The target was a DUF2769 domain-containing protein from Myxococcales.

Target sequence: MAKVEFTLENIKRCQCGSCPVYLSSACAKGKNASIDWSSGKLPPAKVIEGIYCAEAVGKSRCDDLDSTLSCNCPTCPVWEECGLNETHYCIRGAAK

Starting nanobody, numbered sequentially along the chain: QVQLQESGGGLVQTGGSLRLSCKASGRTFSLAAMAWSRQAPGKQREFVASILLSFRVTYYSGSVKGRFTVSRDNAKETVYLQMNDLKPEDSAVYYCAANDEFEDLFDLGNYDYWGRGTQVTVSS

Here is the predicted structure of the unmutated complex.
């Protein structure tokens, strides 16, 4: 199992933005909308909502994620490439 | 590497609505953002709207904000532009664009892939 790196490339490939759990959260969507994506710089790991499987990011600080909804992790290129086998990292924390 | 195909253009009356689609194919997982631009006869191409594909963060030009909505499908392969309350000045060829870098999304020069365009005509 490879560690998930926090990089702009993995942000582009991340499927969390399509995930029903993420989409249920006004908090998570609002935090991502507040980021200046036009800078070309890696956003602060404490601010981004997504790529939760990366150790640098970890679980969300938002409390309105509906953990009963389906997780998109099995369809994610990052998840598959790193050999991950869990879901709902947004609630559980980073992959080990 | 990426091909873009617009559809949904046509003739509509002032105050009407129209929905454009842009389907991306090829190496679409590498894309960072997609955008809509437009060009009316005798005018420079102008930015209309963009969307950051990963988290659906959207941006709009002042002239369309509140009337147009950009969105995408779950597969990140199709981007839509919902155009409401259309005005004659919205008449133009609308182009879909995409890039694979997190850059200034308002600058059309930052988009590397372009579609052929679809005509929108808003009648009085």
């Amino acid at each position: 199992m490879a560690k998930v790196e926090f990089t702009l490339e993995n942000i582009k490939r991340c499927q969390c933005g399509s995930c029903p759990v993420y989409l249920s959260s006004a908090c998570a969507k609002g935090k991502n909308a507040s980021i200046d994506w036009s800078s070309g710089k890696l956003p602060p790991a404490k601010v981004i909502e997504g790529i939760y499987c990366a150790e640098a990011v970890g679980k969300s600080r938002c409390d309105d994620l509906d953990s009963t909804l389906s997780c998109n992790c099995p369809t994610c290129p990052v998840w598959e490439e790193c050999g991950l086998n869990e879901t709902h990292y947004c609630i559980r924390g980073a992959a080990k | 590497q990426v091909q873009l195909q617009e559809s949904g253009g046509g003739l509509v009356q002032t105050g009407g609505s129209l929905r454009l689609s842009c389907k991306a194919s090829g190496r679409t997982f590498s894309l960072a953002a997609m955008a809509w631009s437009r060009q009316a006869p005798g005018k420079q191409r102008e930015f209309v709207a963009s969307i950051l594909l990963s988290f659906r963060v959207t941006y709009y030009s002042g002239s369309v904000k509140g009337r147009f909505t950009v969105s995408r499908d779950n597969a990140k392969e199709t981007v839509y532009l919902q155009m409401n309350d259309l005005k004659p000045e919205d008449s133009a060829v609308y182009y879909c664009a995409a890039n694979d870098e997190f850059e200034d999304l308002f600058d059309l020069g930052n988009y590397d892939y372009w579609g052929r365009g679809t005509q929108v005509t808003v009648s009085s």

All structures and binding effects here were computed rather than measured, and they may be mistaken.

## Candidate 1: S54F

S54F was scored, and the verdict was a predicted loss. In the binder's CDR2, S54 had hydrogen-bonded to the backbone of target I11 and K12. Phenylalanine lay against both residues and target W37, but its ring could not replace those bonds, which probably mattered more.

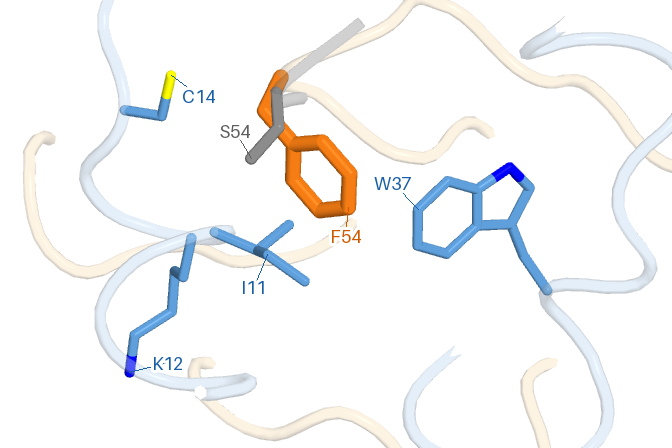
S54F beside target I11, K12, C14 and W37, with the old side chain gray, the new one orange and target residues blue. The close-ups each come from a single predicted structure, whose polar contacts are dashed; only those that persist from model to model count as bonds in the text.

## Candidate 2: S54L

The S54L variant's predicted affinity was far below that of the running best, still the starting design. Leucine lacks serine's hydrogen-bonding hydroxyl, but the model could not place this binder reliably, so no new contacts could be read.

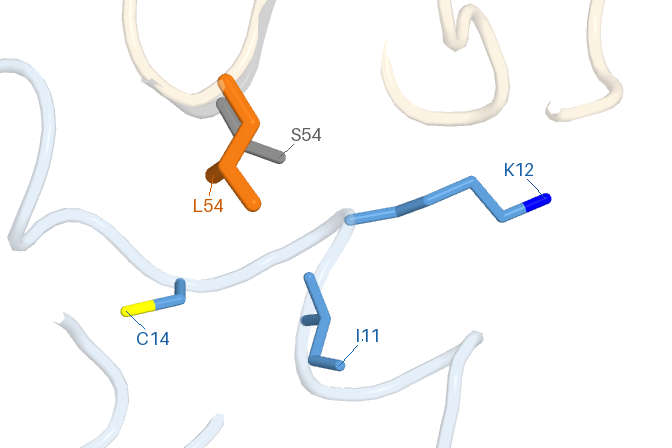
S54L near target I11, K12 and C14.

## Candidate 3: S54R

With S54R, recognition of the target was expected to deteriorate sharply. Again no dependable binding arrangement emerged. A long, positive side chain may have been unwelcome where serine had met the backbone of the likewise positive target K12.

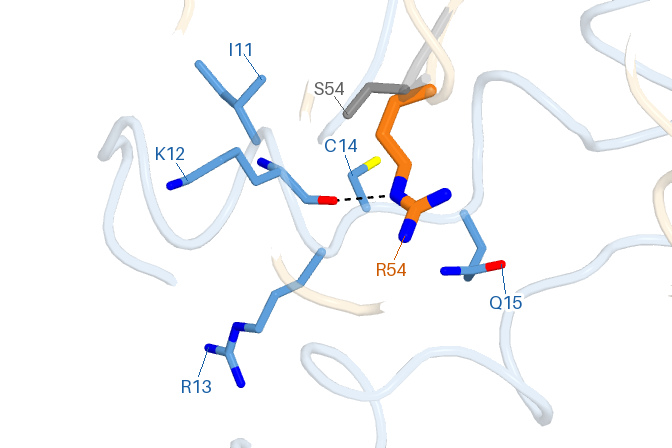
S54R along target residues I11 to Q15.

## Candidate 4: L52I

Calculations indicated that L52I favored complex formation. Both side chains at this CDR2 position rested against target W37, so the contacts did not explain the gain, although isoleucine's earlier branching may have suited the indole ring. L52I was carried forward.

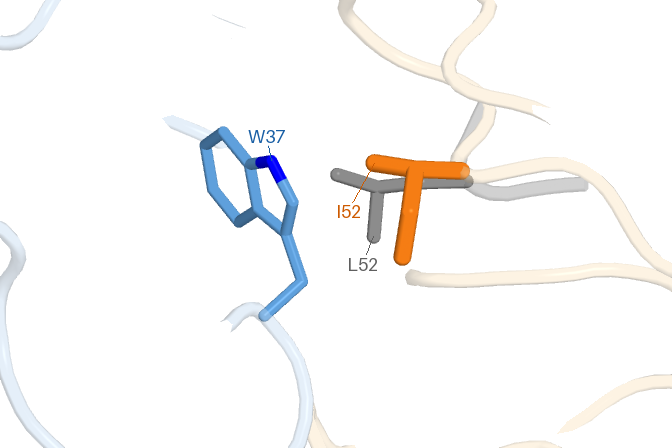
L52I beside target W37.

## Candidate 5: E103I

E103I earned a neutral computed verdict and was not kept. Glutamate and isoleucine alike only grazed target W37 and S38, suggesting that the charge at this CDR3 position contributed little.

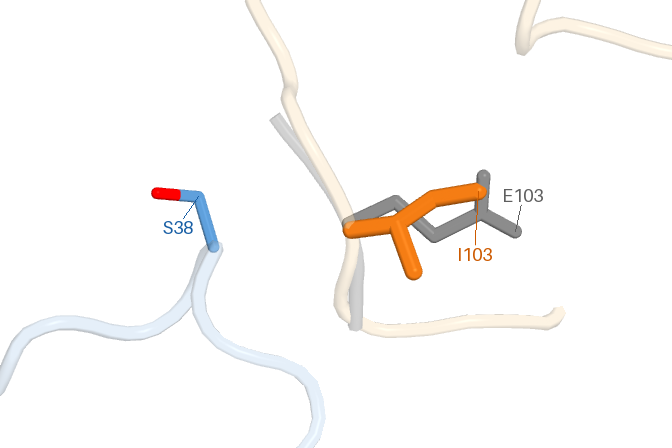
E103I near target S38.

## Candidate 6: A32Y

Modelled affinity was lower for A32Y than for the running best. In CDR1, alanine had touched target K12; tyrosine also reached L8 and W37 and hydrogen-bonded to the W37 backbone. Binder Y59 gained contacts too, but binder F102 lost target I11 and K12, and binder R72 lost its bond to target S18. The larger ring may have displaced useful neighbors.

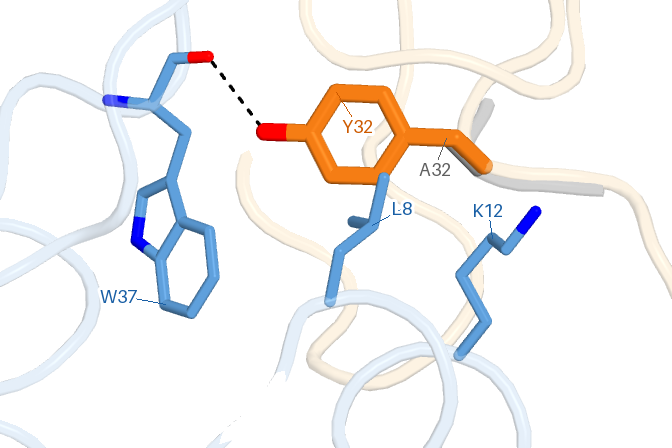
A32Y among target L8, K12 and W37.

## Candidate 7: R56G

R56G was predicted to improve recognition. The CDR2 arginine had hydrogen-bonded to the backbone of target G17, whereas glycine made no lasting contact. Binder framework residue R72 took over that role, leaving target S18, and binder S54 exchanged its bond to target K12 for simple contact. Glycine may have given the loop room to settle. R56G joined L52I in the running best.

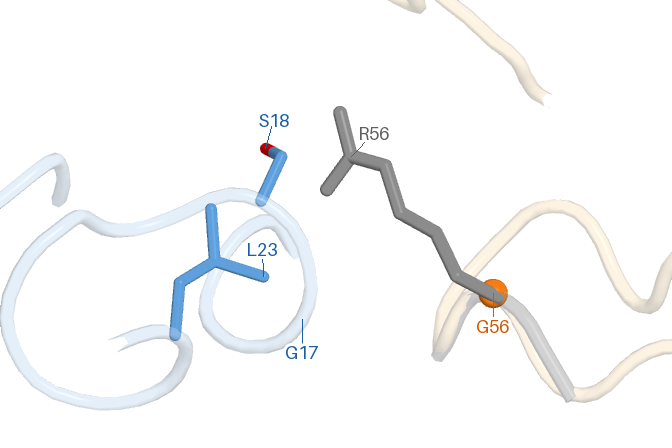
R56G near target G17, S18 and L23.

## Candidate 8: S54R

On this new background, calculations indicated that S54R strongly disfavored complex formation. Arginine hydrogen-bonded to the backbone of target K12 in place of serine's bond to I11, while binder F55 gained target I11 and lost Y22. A backbone bond alone was apparently insufficient, perhaps because it came with positive charge beside a lysine.

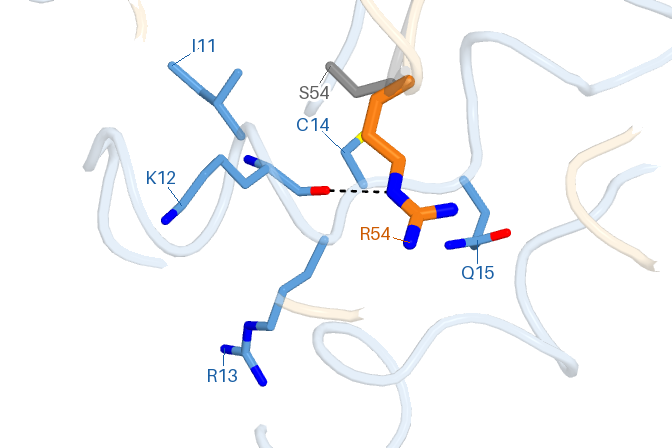
S54R beside target I11, K12, R13, C14 and Q15.

## Candidate 9: I52V

The computed verdict on I52V was neutral. Valine is a carbon shorter but branches at the same point, and it still met target W37, consistent with branching mattering more than length here. Isoleucine stayed.

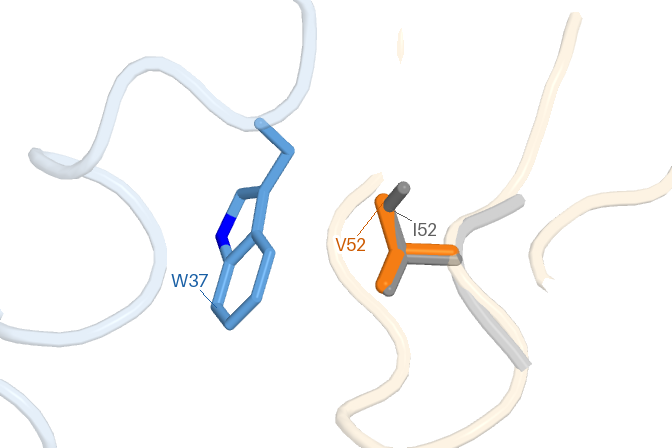
I52V next to target W37.

## Candidate 10: V57M

The V57M variant had lower predicted affinity than the running best. The CDR2 valine had nestled against target N32, A33 and W37. Methionine gave up A33, and binder F55 lost target N32, suggesting that a compact side chain fitted this patch better than a long, flexible one.

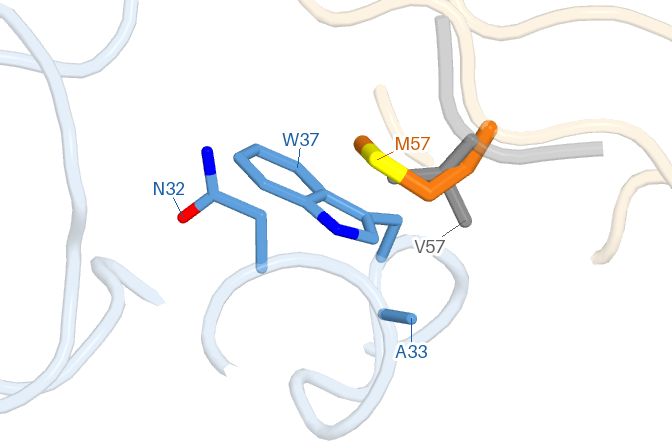
V57M by target N32, A33 and W37.

## Candidate 11: S54K

With S54K, recognition was expected to deteriorate greatly. Lysine still touched target K12 but lost serine's bond to the I11 backbone. Binder S30 and A32 both let go of target K12, and binder F55 shifted its contacts. As with arginine, repulsion between positive charges was a plausible cause.

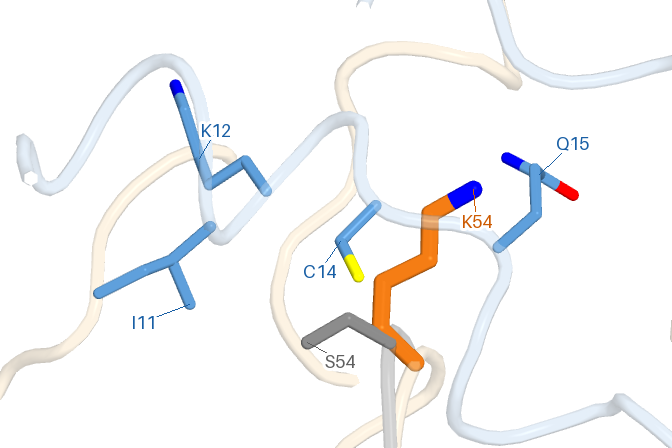
S54K near target I11, K12, C14 and Q15.

## Candidate 12: L31D

Calculations indicated that L31D strongly disfavored the complex. Both residues merely brushed target K12, so the contacts offered no explanation. Leucine may instead have supported the shape of the binder's CDR1.

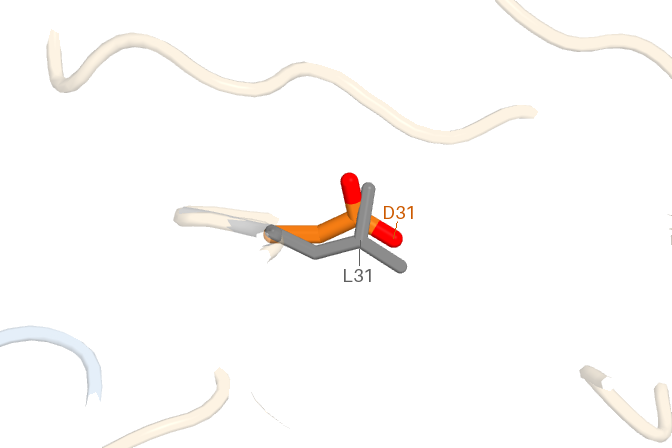
L31D, with no target residue close enough to be drawn.

## Candidate 13: F102L

F102L was scored as a large predicted loss. The CDR3 phenylalanine had pressed against target L8, I11, K12 and W37. Leucine kept only the main-chain hydrogen bond with target G40, and binder F55 lost target N32. This largely nonpolar patch seemed to need the reach and flat face of a ring.

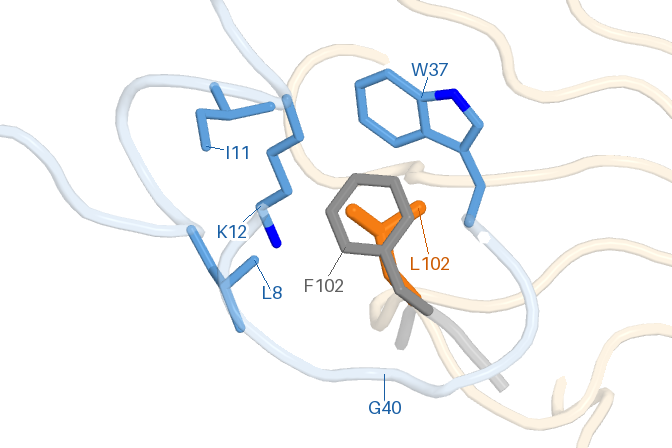
F102L among target L8, I11, K12, W37 and G40.

## Candidate 14: S54I

Computed affinity for S54I fell far below that of the running best. Isoleucine touched target C14, abandoning serine's bond to I11 and contact with K12. Binder F55 traded target C14 for E49, binder V57 lost target N32, and binder F102 lost target I11. A nonpolar group facing backbone atoms seemed to unsettle the wider interface.

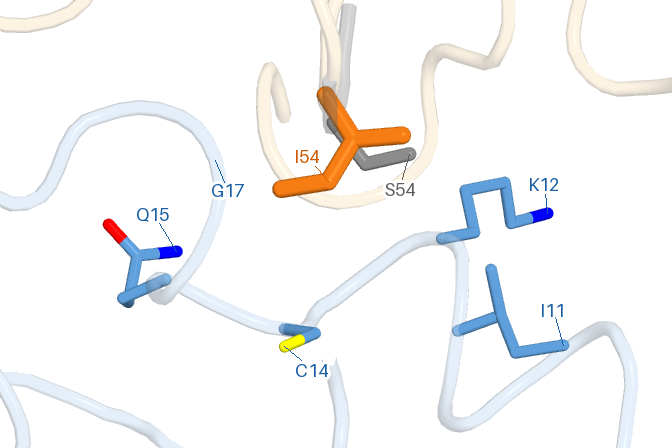
S54I near target I11, K12, C14, Q15 and G17.

## Candidate 15: D104N

Recognition was predicted to continue essentially unaltered with D104N, which was not retained. This CDR3 residue bonded to target S38 from main chain to main chain, which either side chain allowed. Binder L105 gained contact with target W37, to no evident benefit.

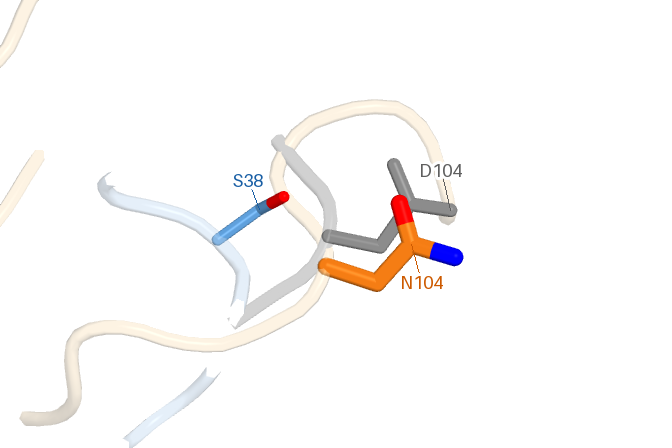
D104N beside target S38.

## Candidate 16: A32G+F102V

Calculations indicated that A32G+F102V strongly disfavored complex formation, and no trustworthy pose was found. Both mutations shrank side chains that had touched target K12. The earlier F102L result made the missing ring a likely contributor, but the effects could not be separated.

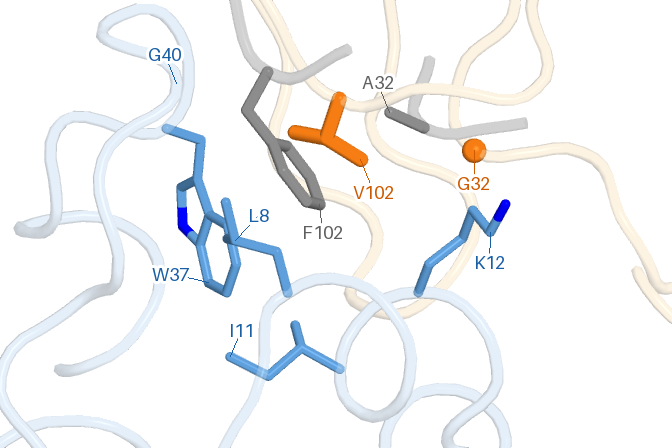
A32G+F102V near target L8, I11, K12, W37 and G40.

## Candidate 17: N99K

The verdict on N99K was a predicted gain. Neither residue at this CDR3 position held a persistent target contact. However, binder D104 and L105 gained backbone hydrogen bonds to target S38, and L105 met target W37, suggesting an indirect effect on the loop's shape. N99K entered the running best.

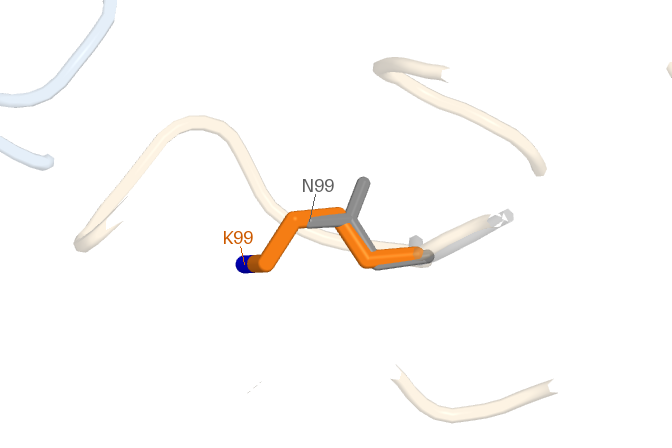
N99K, with no target residue near enough to be shown.

## Candidate 18: S54Q+E103I

The S54Q+E103I variant's modelled affinity was higher than that of the running best, and both mutations were kept. Glutamine stayed against target K12 and hydrogen-bonded to its backbone instead of I11's, much as arginine had but without the charge. Isoleucine turned a glancing contact with target G40 into a firmer one. Binder F55 gained target I11 and a backbone bond to Y22 but lost C14, while binder F102 lost target L8.

E103I alone had been neutral, which hinted at a role for glutamine. That test used an earlier background, however, so neither mutation could take sole credit.

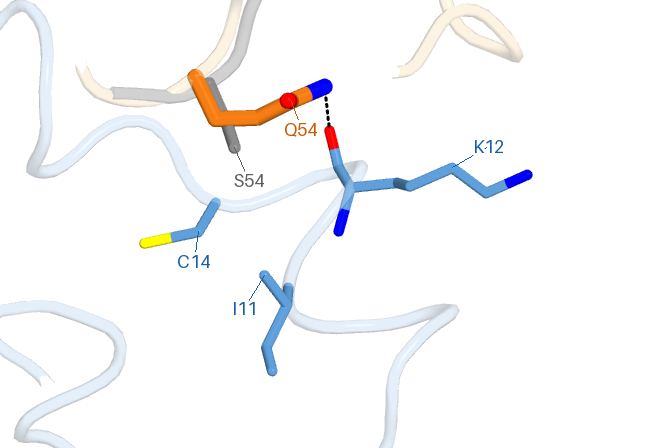
S54Q beside target I11, K12 and C14.

## Candidate 19: L31Q

L31Q was expected to impair recognition. Leucine's faint contact with target K12 disappeared, as did binder S30's backbone bond to that lysine, although binder D100 gained a salt bridge to it. As with L31D, a polar replacement may have disturbed CDR1. Leucine stayed.

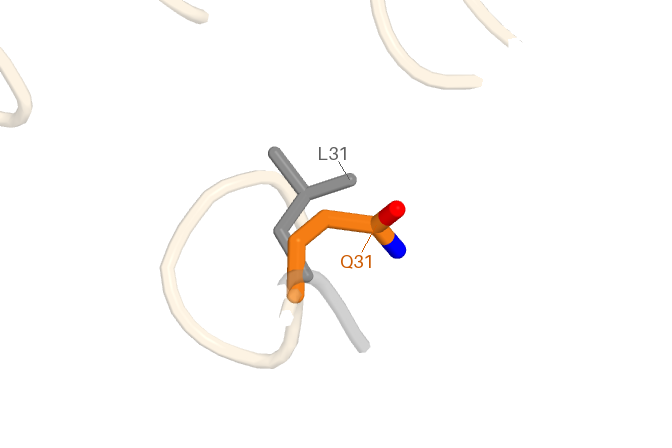
L31Q, with no target residue within drawing range.

## The final design

The best design overall carried L52I+S54Q+R56G+N99K+E103I. It was predicted to bind far better than the starting nanobody, with a confidently modelled interface.

Final sequence: QVQLQESGGGLVQTGGSLRLSCKASGRTFSLAAMAWSRQAPGKQREFVASIILQFGVTYYSGSVKGRFTVSRDNAKETVYLQMNDLKPEDSAVYYCAAKDEFIDLFDLGNYDYWGRGTQVTVSS

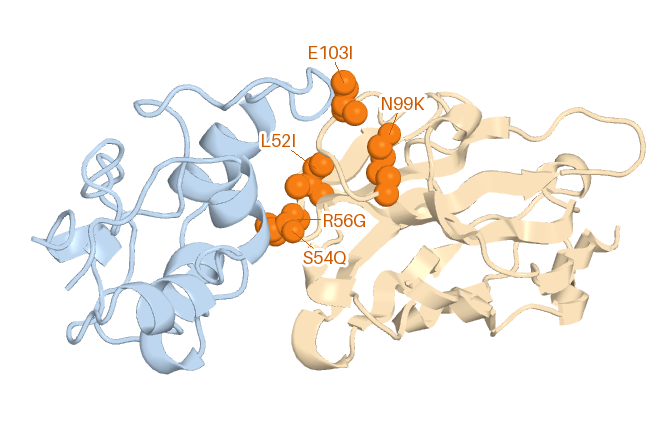
The whole final complex, with the target pale blue, the binder pale orange and side chains that differ from the start as orange spheres.

## What this target wanted

The predictions favored nonpolar cover for target W37: isoleucine or valine at binder position 52, compact valine at 57, and phenylalanine at 102, whose ring also reached target I11 and K12. Binder F55, never mutated, spanned a broad patch including target G17, Y22, N32 and W37.

Around target K12, they favored small alanine at binder position 32 and an uncharged hydrogen-bonding residue at 54, either serine or, alongside I103, glutamine. Backbone bonds from binder S30 and D100 to target K12, and from binder residues 102, 104 and 105 to target G40 or S38, further supported the modelled interface. Binder G56 and K99 appeared to help indirectly, the former by letting R72 reach target G17.

The predictions disfavored nonpolar or positive side chains at binder position 54, a bulky ring at 32, methionine at 57, loss of the ring at 102, and polar replacements for L31, even though that leucine scarcely met the target.